Designing a minibinder against a Pseudomonas hydroxylase family protein

Let us begin with an arginine. It sits at one end of a helical surface on our target, a demethoxyubiquinone hydroxylase family protein from Pseudomonas, and the starting binder surrounds it with acidic side chains. Every structure and outcome here is computed, so effects on binding are predictions rather than measurements.

The target sequence: MTTQKEVERILRVDHAGERGAISIYTTQIAISRRLWPSCVPALEEMLAHEKSHYRTFESELRKRHARTCYALPLWNLGGATLGLITALLGPKAIWSCTAAVESTVYKHLQEQLHFLEQHDQAAWLAVKAIEADEKSHLEHALDNGGEPVRANWLIWAVVSSCTSMAIWLSRKL

The starting binder: NFAEKAIEALAKVHAKMVQLEIEATEAMAEAEDEGDDEEVEEEIEEEYEEKLEEPLDDYLDELEEINAQ

This is the structural model for those sequences.
């Protein structure tokens, strides 16, 4: 495995993750406008960040003539489905979903940054640029009832497991 | 009963979401084959997001009707 191929894989995984996040937030916003309007401003800000991140990773892949993840439609549908279910369950489920996804992603970003710093500065800058946004999203979710306690532990367990599996599959697809 | 109706409504909206995803995937594949640029692909993605609003709103209307029974 060449260093260039591993850098491309990292960017592909991150790109796929942003597609899923966009889909979660888009669906949550559509439901929340009607059911939970107080959530909408924060969700719209997060969606804007994820779209910017998605375009950044897509640009880096195009510069390297690298493909995107073959399973993007699956991640988009999976994100929309998760967004539908969590928005129907309420604001605490919305923020638990965000917290579980962001905490899982943040751990993987740390591993990626360590590798990229040594091997590809442009890719490192791209991943580093989104780290603060992802941490901010996590903190907001935890502050608004997303903590993995009591009724939220099942949401956390399922979402964290699904996110980890999606990341693992995205490395292979 | 109400639970059966709510499950049917959920299954129906989810099937619409799957159909919209298939349509977006086909549009995206066509854009890539024609060599269309990032702007066209971004427009396809935004159109999908806009199209999603109606089925979800219809679903919420259906839930209100079920709940009123």
């Amino acid at each position: 495995m060449t260093t260039q191929k591993e850098v491309e894989r990292i960017l592909r995984v991150d790109h796929a993750g942003e597609r899923g996040a966009i889909s979660i937030y888009t669906t949550q916003i559509a439901i929340s406008r009607r059911l939970w309007p107080s959530c909408v401003p924060a969700l719209e800000e997060m969606l804007a960040h994820e779209k910017s991140h998605y375009r950044t990773f897509e640009s880096e892949l195009r510069k390297r003539h690298a493909r995107t993840c073959y399973a993007l439609p699956l991640w988009n549908l999976g994100g929309a489905t998760l967004g539908l279910i969590t928005a129907l369950l309420g604001p605490k489920a919305i923020w638990s979903c965000t917290a579980a996804v962001e905490s899982t992603v943040y751990k993987h970003l740390q591993e990626q940054l360590h590798f990229l710093e040594q091997h590809d500065q442009a890719a490192w800058l791209a991943v580093k640029a989104i780290e603060a946004d992802e941490k901010s999203h996590l903190e907001h979710a935890l502050d608004n009832g997303g903590e993995p306690v009591r009724a939220n532990w099942l949401i956390w367990a399922v979402v964290s497991s699904c996110t980890s599996m999606a990341i693992w599959l995205s490395r292979k697809l | 009963n109400f639970a059966e109706k709510a499950i049917e409504a959920l299954a129906k909206v989810h099937a619409k979401m799957v159909q919209l995803e298939i349509e977006a995937t086909e549009a995206m594949a066509e854009a890539e084959d024609e060599g269309d640029d990032e702007e066209v692909e971004e427009e396809i993605e935004e159109e999908y997001e806009e199209k999603l609003e109606e089925p979800l709103d219809d679903y919420l209307d259906e839930l209100e009707e079920i709940n009123a029974q």

That arginine is Arg34. The binder's first helix lies along a largely nonpolar stretch of the target, from Pro73 to Leu84, while its second runs past a series of basic residues, from Arg62 to Arg34. Each candidate alters the parent, our best design so far. The changed residues belong to the binder, and the partners they touch belong to the target.

1. We start with p.Glu21Gln + p.Glu38Asp. Glu21 rests against Pro73 and hydrogen-bonds to Asn76, while Glu38 pairs with Arg62, close to the target's acidic Glu58. The candidate underperforms badly in silico. Gln21 now hydrogen-bonds to Ser23 and leaves Pro73. Asp38 keeps its salt bridge, but binder Glu41 loses its own to Arg62. Even conservative changes can apparently upset a polar network.

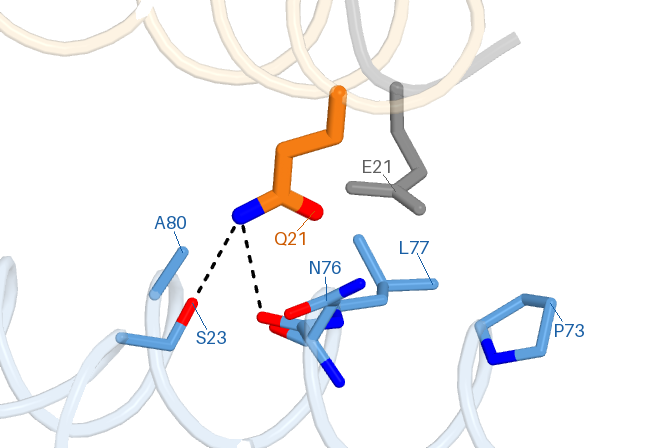
Binder p.Glu21Gln near target Ser23, Pro73 and Asn76, with the old side chain gray, the new one orange and target residues blue. Throughout, dashed lines are the polar contacts of just the one model drawn; the text goes by what most predictions agree on, which may be fewer bonds.

2. Next comes p.Val18His + p.Leu56Phe. Val18, on the first helix, touches Leu77, and Leu56, on the second, touches Ile31. The pair is predicted to be very harmful. No reliable complex emerges, so we can only infer that these nonpolar contacts suit a polar ring or added bulk poorly.

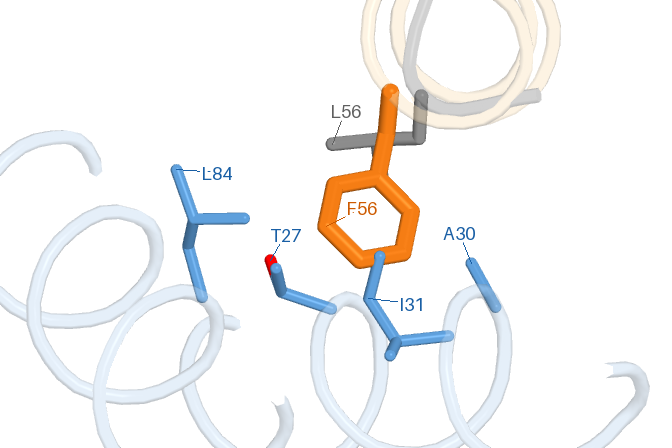
Binder p.Leu56Phe, overlaid on the parent's pose, near target Ile31 and Leu84.

3. Consider p.Gln19Glu + p.Glu42His + p.Glu53Thr. Gln19 has no lasting partner, Glu42 forms a salt bridge with Arg55, and Glu53 forms one with Arg33. This candidate outperforms the parent in silico, and all three changes carry forward. His42 lies against Arg55 and Glu58, hydrogen-bonding to both, and binder Tyr48 gains contact with Asn76. Glu19 and Thr53 make no consistent contact. Histidine plausibly suits a spot between opposite charges, although its contribution is not isolated.

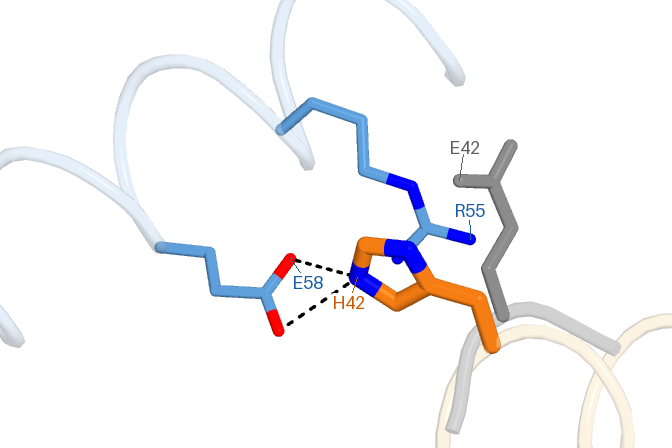
Binder p.Glu42His beside target Arg55 and Glu58.

4. With p.Asp61Tyr + p.Glu64Tyr, we replace acids that both pair with Arg34. The prediction is that this is harmful. Neither tyrosine settles on the target, and binder Asp57 loses a backbone hydrogen bond with Arg34. That arginine seems to favor carboxylates over aromatic rings.

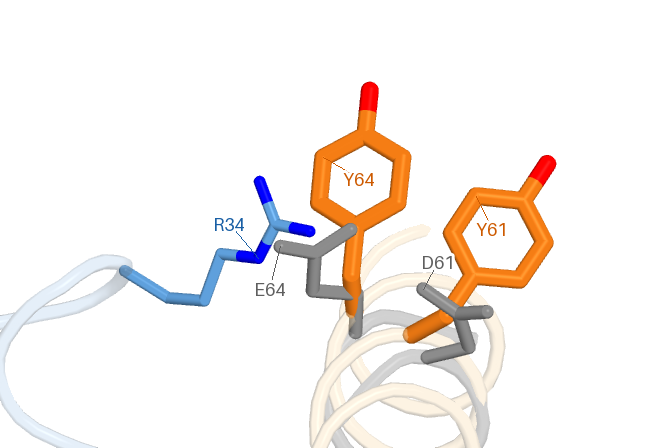
Binder p.Asp61Tyr + p.Glu64Tyr around target Arg34.

5. Now take p.His14Tyr + p.Glu21His + p.Glu49Leu. His14 hydrogen-bonds to Thr81, Glu21 does so to Asn76, and Glu49 pairs with Arg19 and Lys51 while touching Thr26. In silico, the result underperforms severely. The binder cannot be placed with confidence, perhaps because polar anchors on both helices are replaced at once.

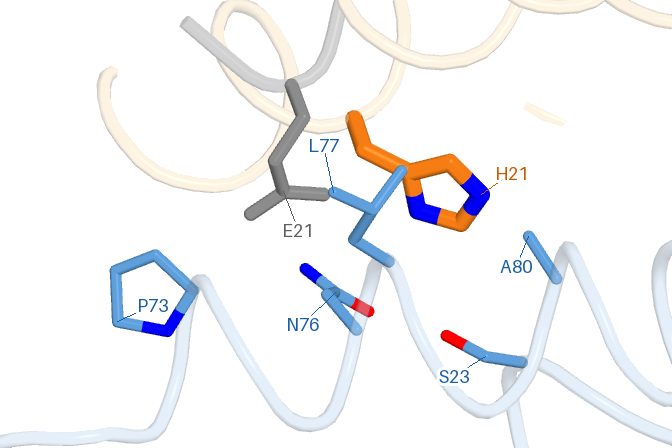
Binder p.Glu21His near target Pro73, Asn76 and Leu77.

6. In p.Val18Leu + p.His42Tyr, the outgoing valine touches Leu77, and the histidine spans Arg55 and Glu58. These changes are predicted to do considerable harm. Leu18 still meets Leu77, but Tyr42 touches only Arg55. The binder shifts, gaining some contacts while its Glu21 leaves Pro73. Either larger side chain could be pushing it out of register.

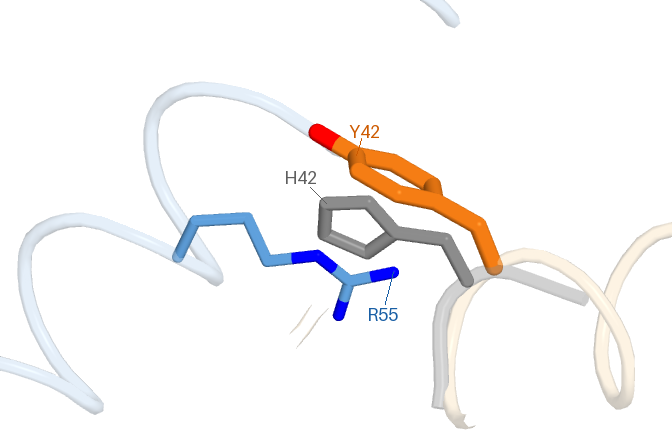
Binder p.His42Tyr beside target Arg55, with the parent overlaid on the new pose.

7. We turn to p.Glu38Lys + p.Glu45Gly. Glu38 pairs with Arg62, and Glu45 pairs with Arg19 and Arg55 while hydrogen-bonding to Tyr54. The candidate underperforms by a wide margin in silico. No dependable pose is found. Lysine would put positive charge beside Arg62, and glycine both removes a side chain and tends to destabilize helices, so either may contribute.

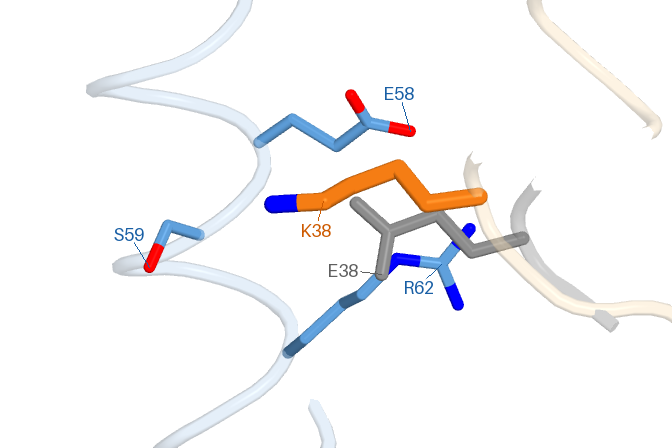
Binder p.Glu38Lys, overlaid on the parent's pose, near target Glu58 and Arg62.

8. What about p.Glu45Arg + p.Leu60Lys + p.Asp61Asn? Glu45 engages Arg19, Tyr54 and Arg55; Leu60 nestles against Ile31, Arg34 and Leu35; and Asp61 pairs with Arg34. Together they are predicted to be strongly harmful, and the binder's position becomes uncertain. Each change makes it more positive opposite target arginines, so repulsion is a reasonable guess.

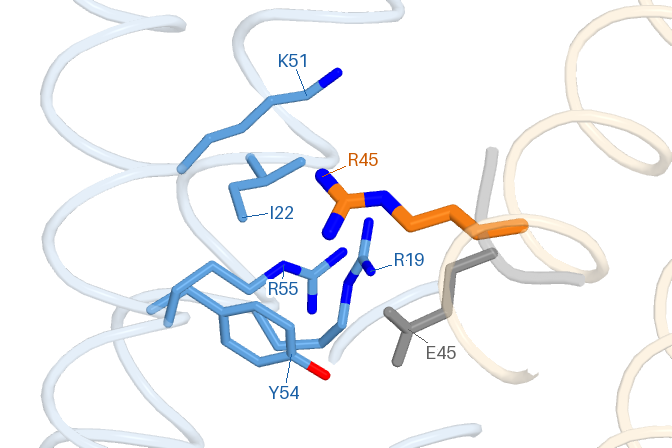
Binder p.Glu45Arg, overlaid on the parent's pose, near target Arg19, Tyr54 and Arg55.

9. Here we have p.His42Phe + p.Tyr48Trp + p.Tyr59Gln. His42 contacts Arg55 and Glu58, Tyr48 touches Asn76, and Tyr59 leans on Leu88. This combination greatly underperforms the parent in silico. Trp48 spreads across Ser23, Asn76 and Ala80, but Phe42 retains only packing against Arg55, Gln59 leaves the target, and binder Glu45 loses its bridge to Arg55. The losses presumably outweigh tryptophan's wider reach.

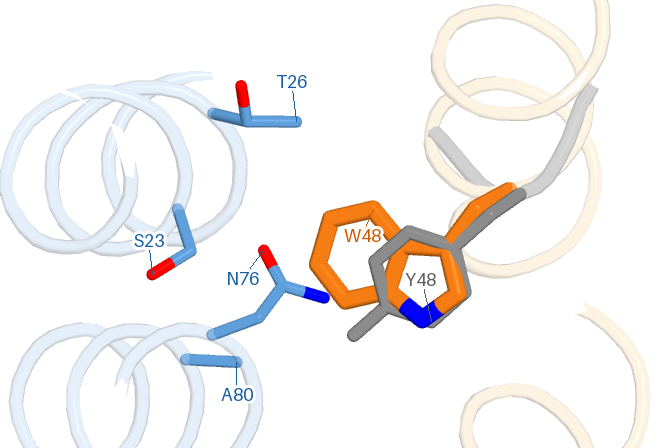
Binder p.Tyr48Trp among target Ser23, Thr26, Asn76 and Ala80.

10. Our next candidate is p.Val13Tyr + p.Glu38Ala + p.His42Phe. Val13 just grazes Leu84, Glu38 lies against Arg62, and His42 hydrogen-bonds to Arg55 and Glu58. Substantial harm is predicted. With no trustworthy complex to inspect, we can only suspect that alanine covers too little, that phenylalanine misses the hydrogen bonds, or that tyrosine crowds the interface.

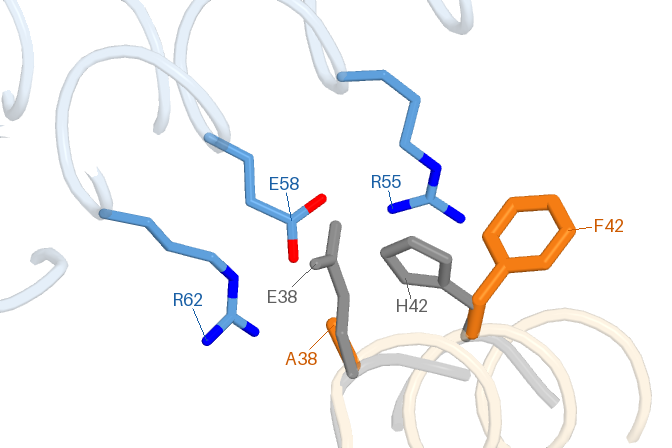
Binder p.His42Phe + p.Glu38Ala, overlaid on the parent's pose, near target Arg55, Glu58 and Arg62.

11. Then there is p.His42Asp + p.Glu64Trp, replacing the histidine between Arg55 and Glu58 and an acid paired with Arg34. It underperforms heavily in silico. Asp42 puts negative charge near Glu58 without pairing with Arg55, Trp64 finds no stable partner, and binder Glu45 again loses Arg55. Both ends of the second helix probably suffer.

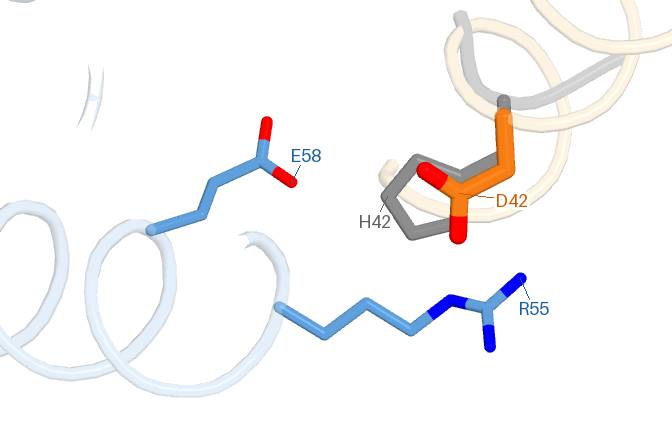
Binder p.His42Asp beside target Arg55 and Glu58.

12. Now look at p.Ala24Asn + p.Glu38Ile. Ala24 makes no regular contact, and Glu38 pairs with Arg62 while sitting near the like-charged Glu58. The changes are predicted to be helpful, and this candidate becomes the parent. Asn24 only brushes Asn76. Ile38 rests on Glu58 and Arg62, and Asp36, in the binder's loop, gains a salt bridge to Arg62. Isoleucine may cover the nonpolar stems of those target side chains without adding charge, though we never see it tested alone.

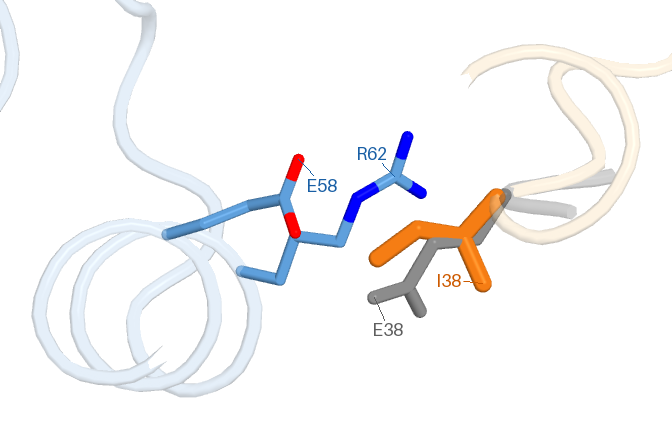
Binder p.Glu38Ile beside target Glu58 and Arg62.

13. In p.Glu32Asp + p.Glu45Tyr, Glu32 has no steady partner. Glu45 engages Arg19, Tyr54 and Arg55, but also lies near Glu58. The pair is predicted to be harmless, with no clear gain, so the parent stays. Asp32 remains unengaged, Tyr45 lies against Arg19, and binder Glu49 loses its bridge to that arginine. Ring packing and relief from repulsion may offset the lost polar contacts.

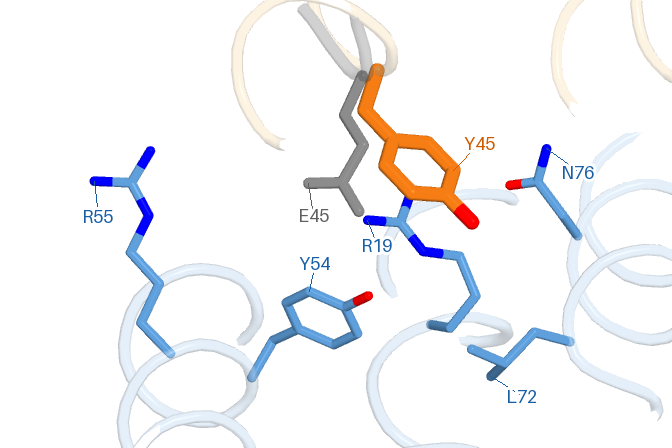
Binder p.Glu45Tyr near target Arg19, Tyr54 and Arg55.

14. We move to p.Glu21Leu + p.Glu45Arg + p.Tyr59His. Glu21 touches Pro73, Asn76 and Leu77, Glu45 pairs with Arg19 and Arg55, and Tyr59 touches Leu88. In silico, this underperforms markedly. The binder slides to a different pose, where Arg45 pairs with Glu58 but approaches Arg62. Leu21 keeps only Pro73, and His59 disengages. The new salt bridge apparently cannot repay the lost anchors.

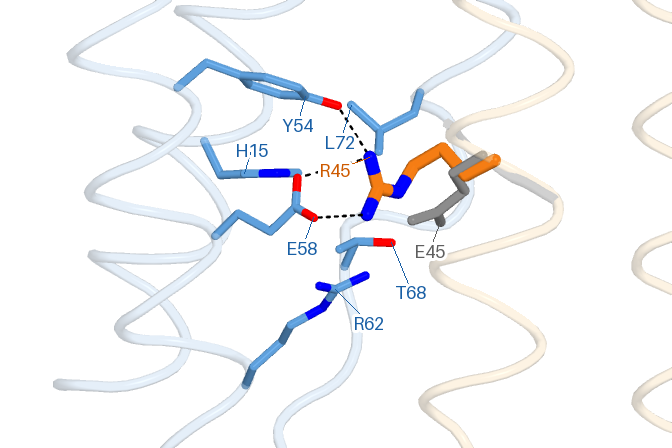
Binder p.Glu45Arg near target Tyr54, Glu58 and Arg62, with the parent overlaid on the new pose.

15. Take p.Leu10Phe + p.Asp36Glu. Leu10 touches Leu84, and Asp36 holds Arg62 through a salt bridge and a backbone hydrogen bond. The prediction is harmless but no better, and we keep the parent. Phe10 reaches Leu84, Ile85 and Leu88, while Glu36 lets go of the target. A gain in packing may cancel the loss at the loop.

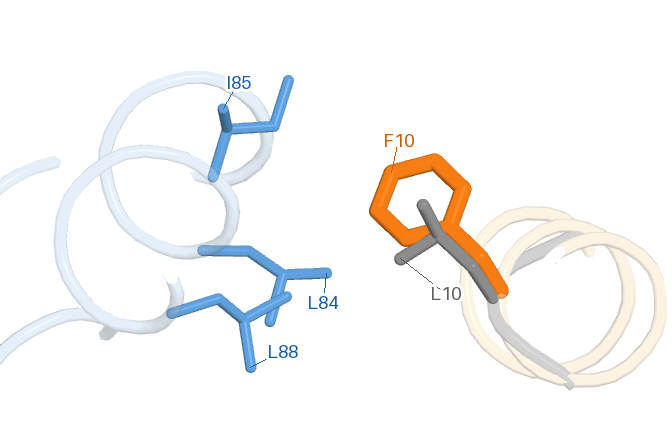
Binder p.Leu10Phe near target Leu84, Ile85 and Leu88.

The best design overall is candidate 12, carrying p.Gln19Glu + p.Ala24Asn + p.Glu38Ile + p.Glu42His + p.Glu53Thr. It outperforms the starting binder in silico, with a confidently modelled interface.

Its sequence: NFAEKAIEALAKVHAKMVELEIENTEAMAEAEDEGDDIEVEHEIEEEYEEKLTEPLDDYLDELEEINAQ

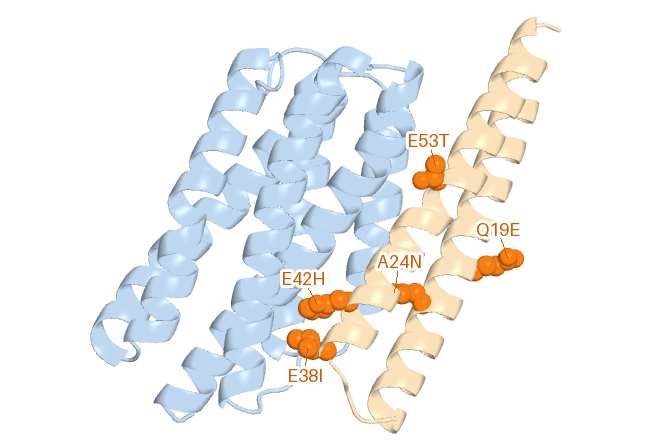
The final complex, with the target pale blue, the binder pale orange and side chains that differ from the start as orange spheres.

So what does this target want? Since changes always come in groups, our conclusions about single positions are inferences. On the first helix, the predictions favor nonpolar Leu10, Met17 and Val18 against the target's Leu77, Ala80 and Leu84, with room for phenylalanine at position 10. They also favor keeping the binder's hydrogen bonds from His14 to Thr81 and from Glu21 to Asn76.

On the second helix, they favor Leu56, Tyr59 and Leu60 against the target's Ile31, Leu35 and Leu88, and the acids Asp57, Asp61 and Glu64 around its Arg34. Binder Glu45 and Glu49 suit the basic patch of Arg19, Lys51 and Arg55, although tyrosine appears tolerated at 45. Where the target mixes charges, at Arg55, Glu58 and Arg62, the preferred binder has histidine at 42 and isoleucine at 38, with Asp36 and Glu41 pairing with Arg62.

The predictions argue against positive charge facing the target's arginines, aromatic rings in place of the acids around Arg34, enlarging binder Val18, and giving up the hydrogen bonds of binder Glu21 or His42 for extra packing.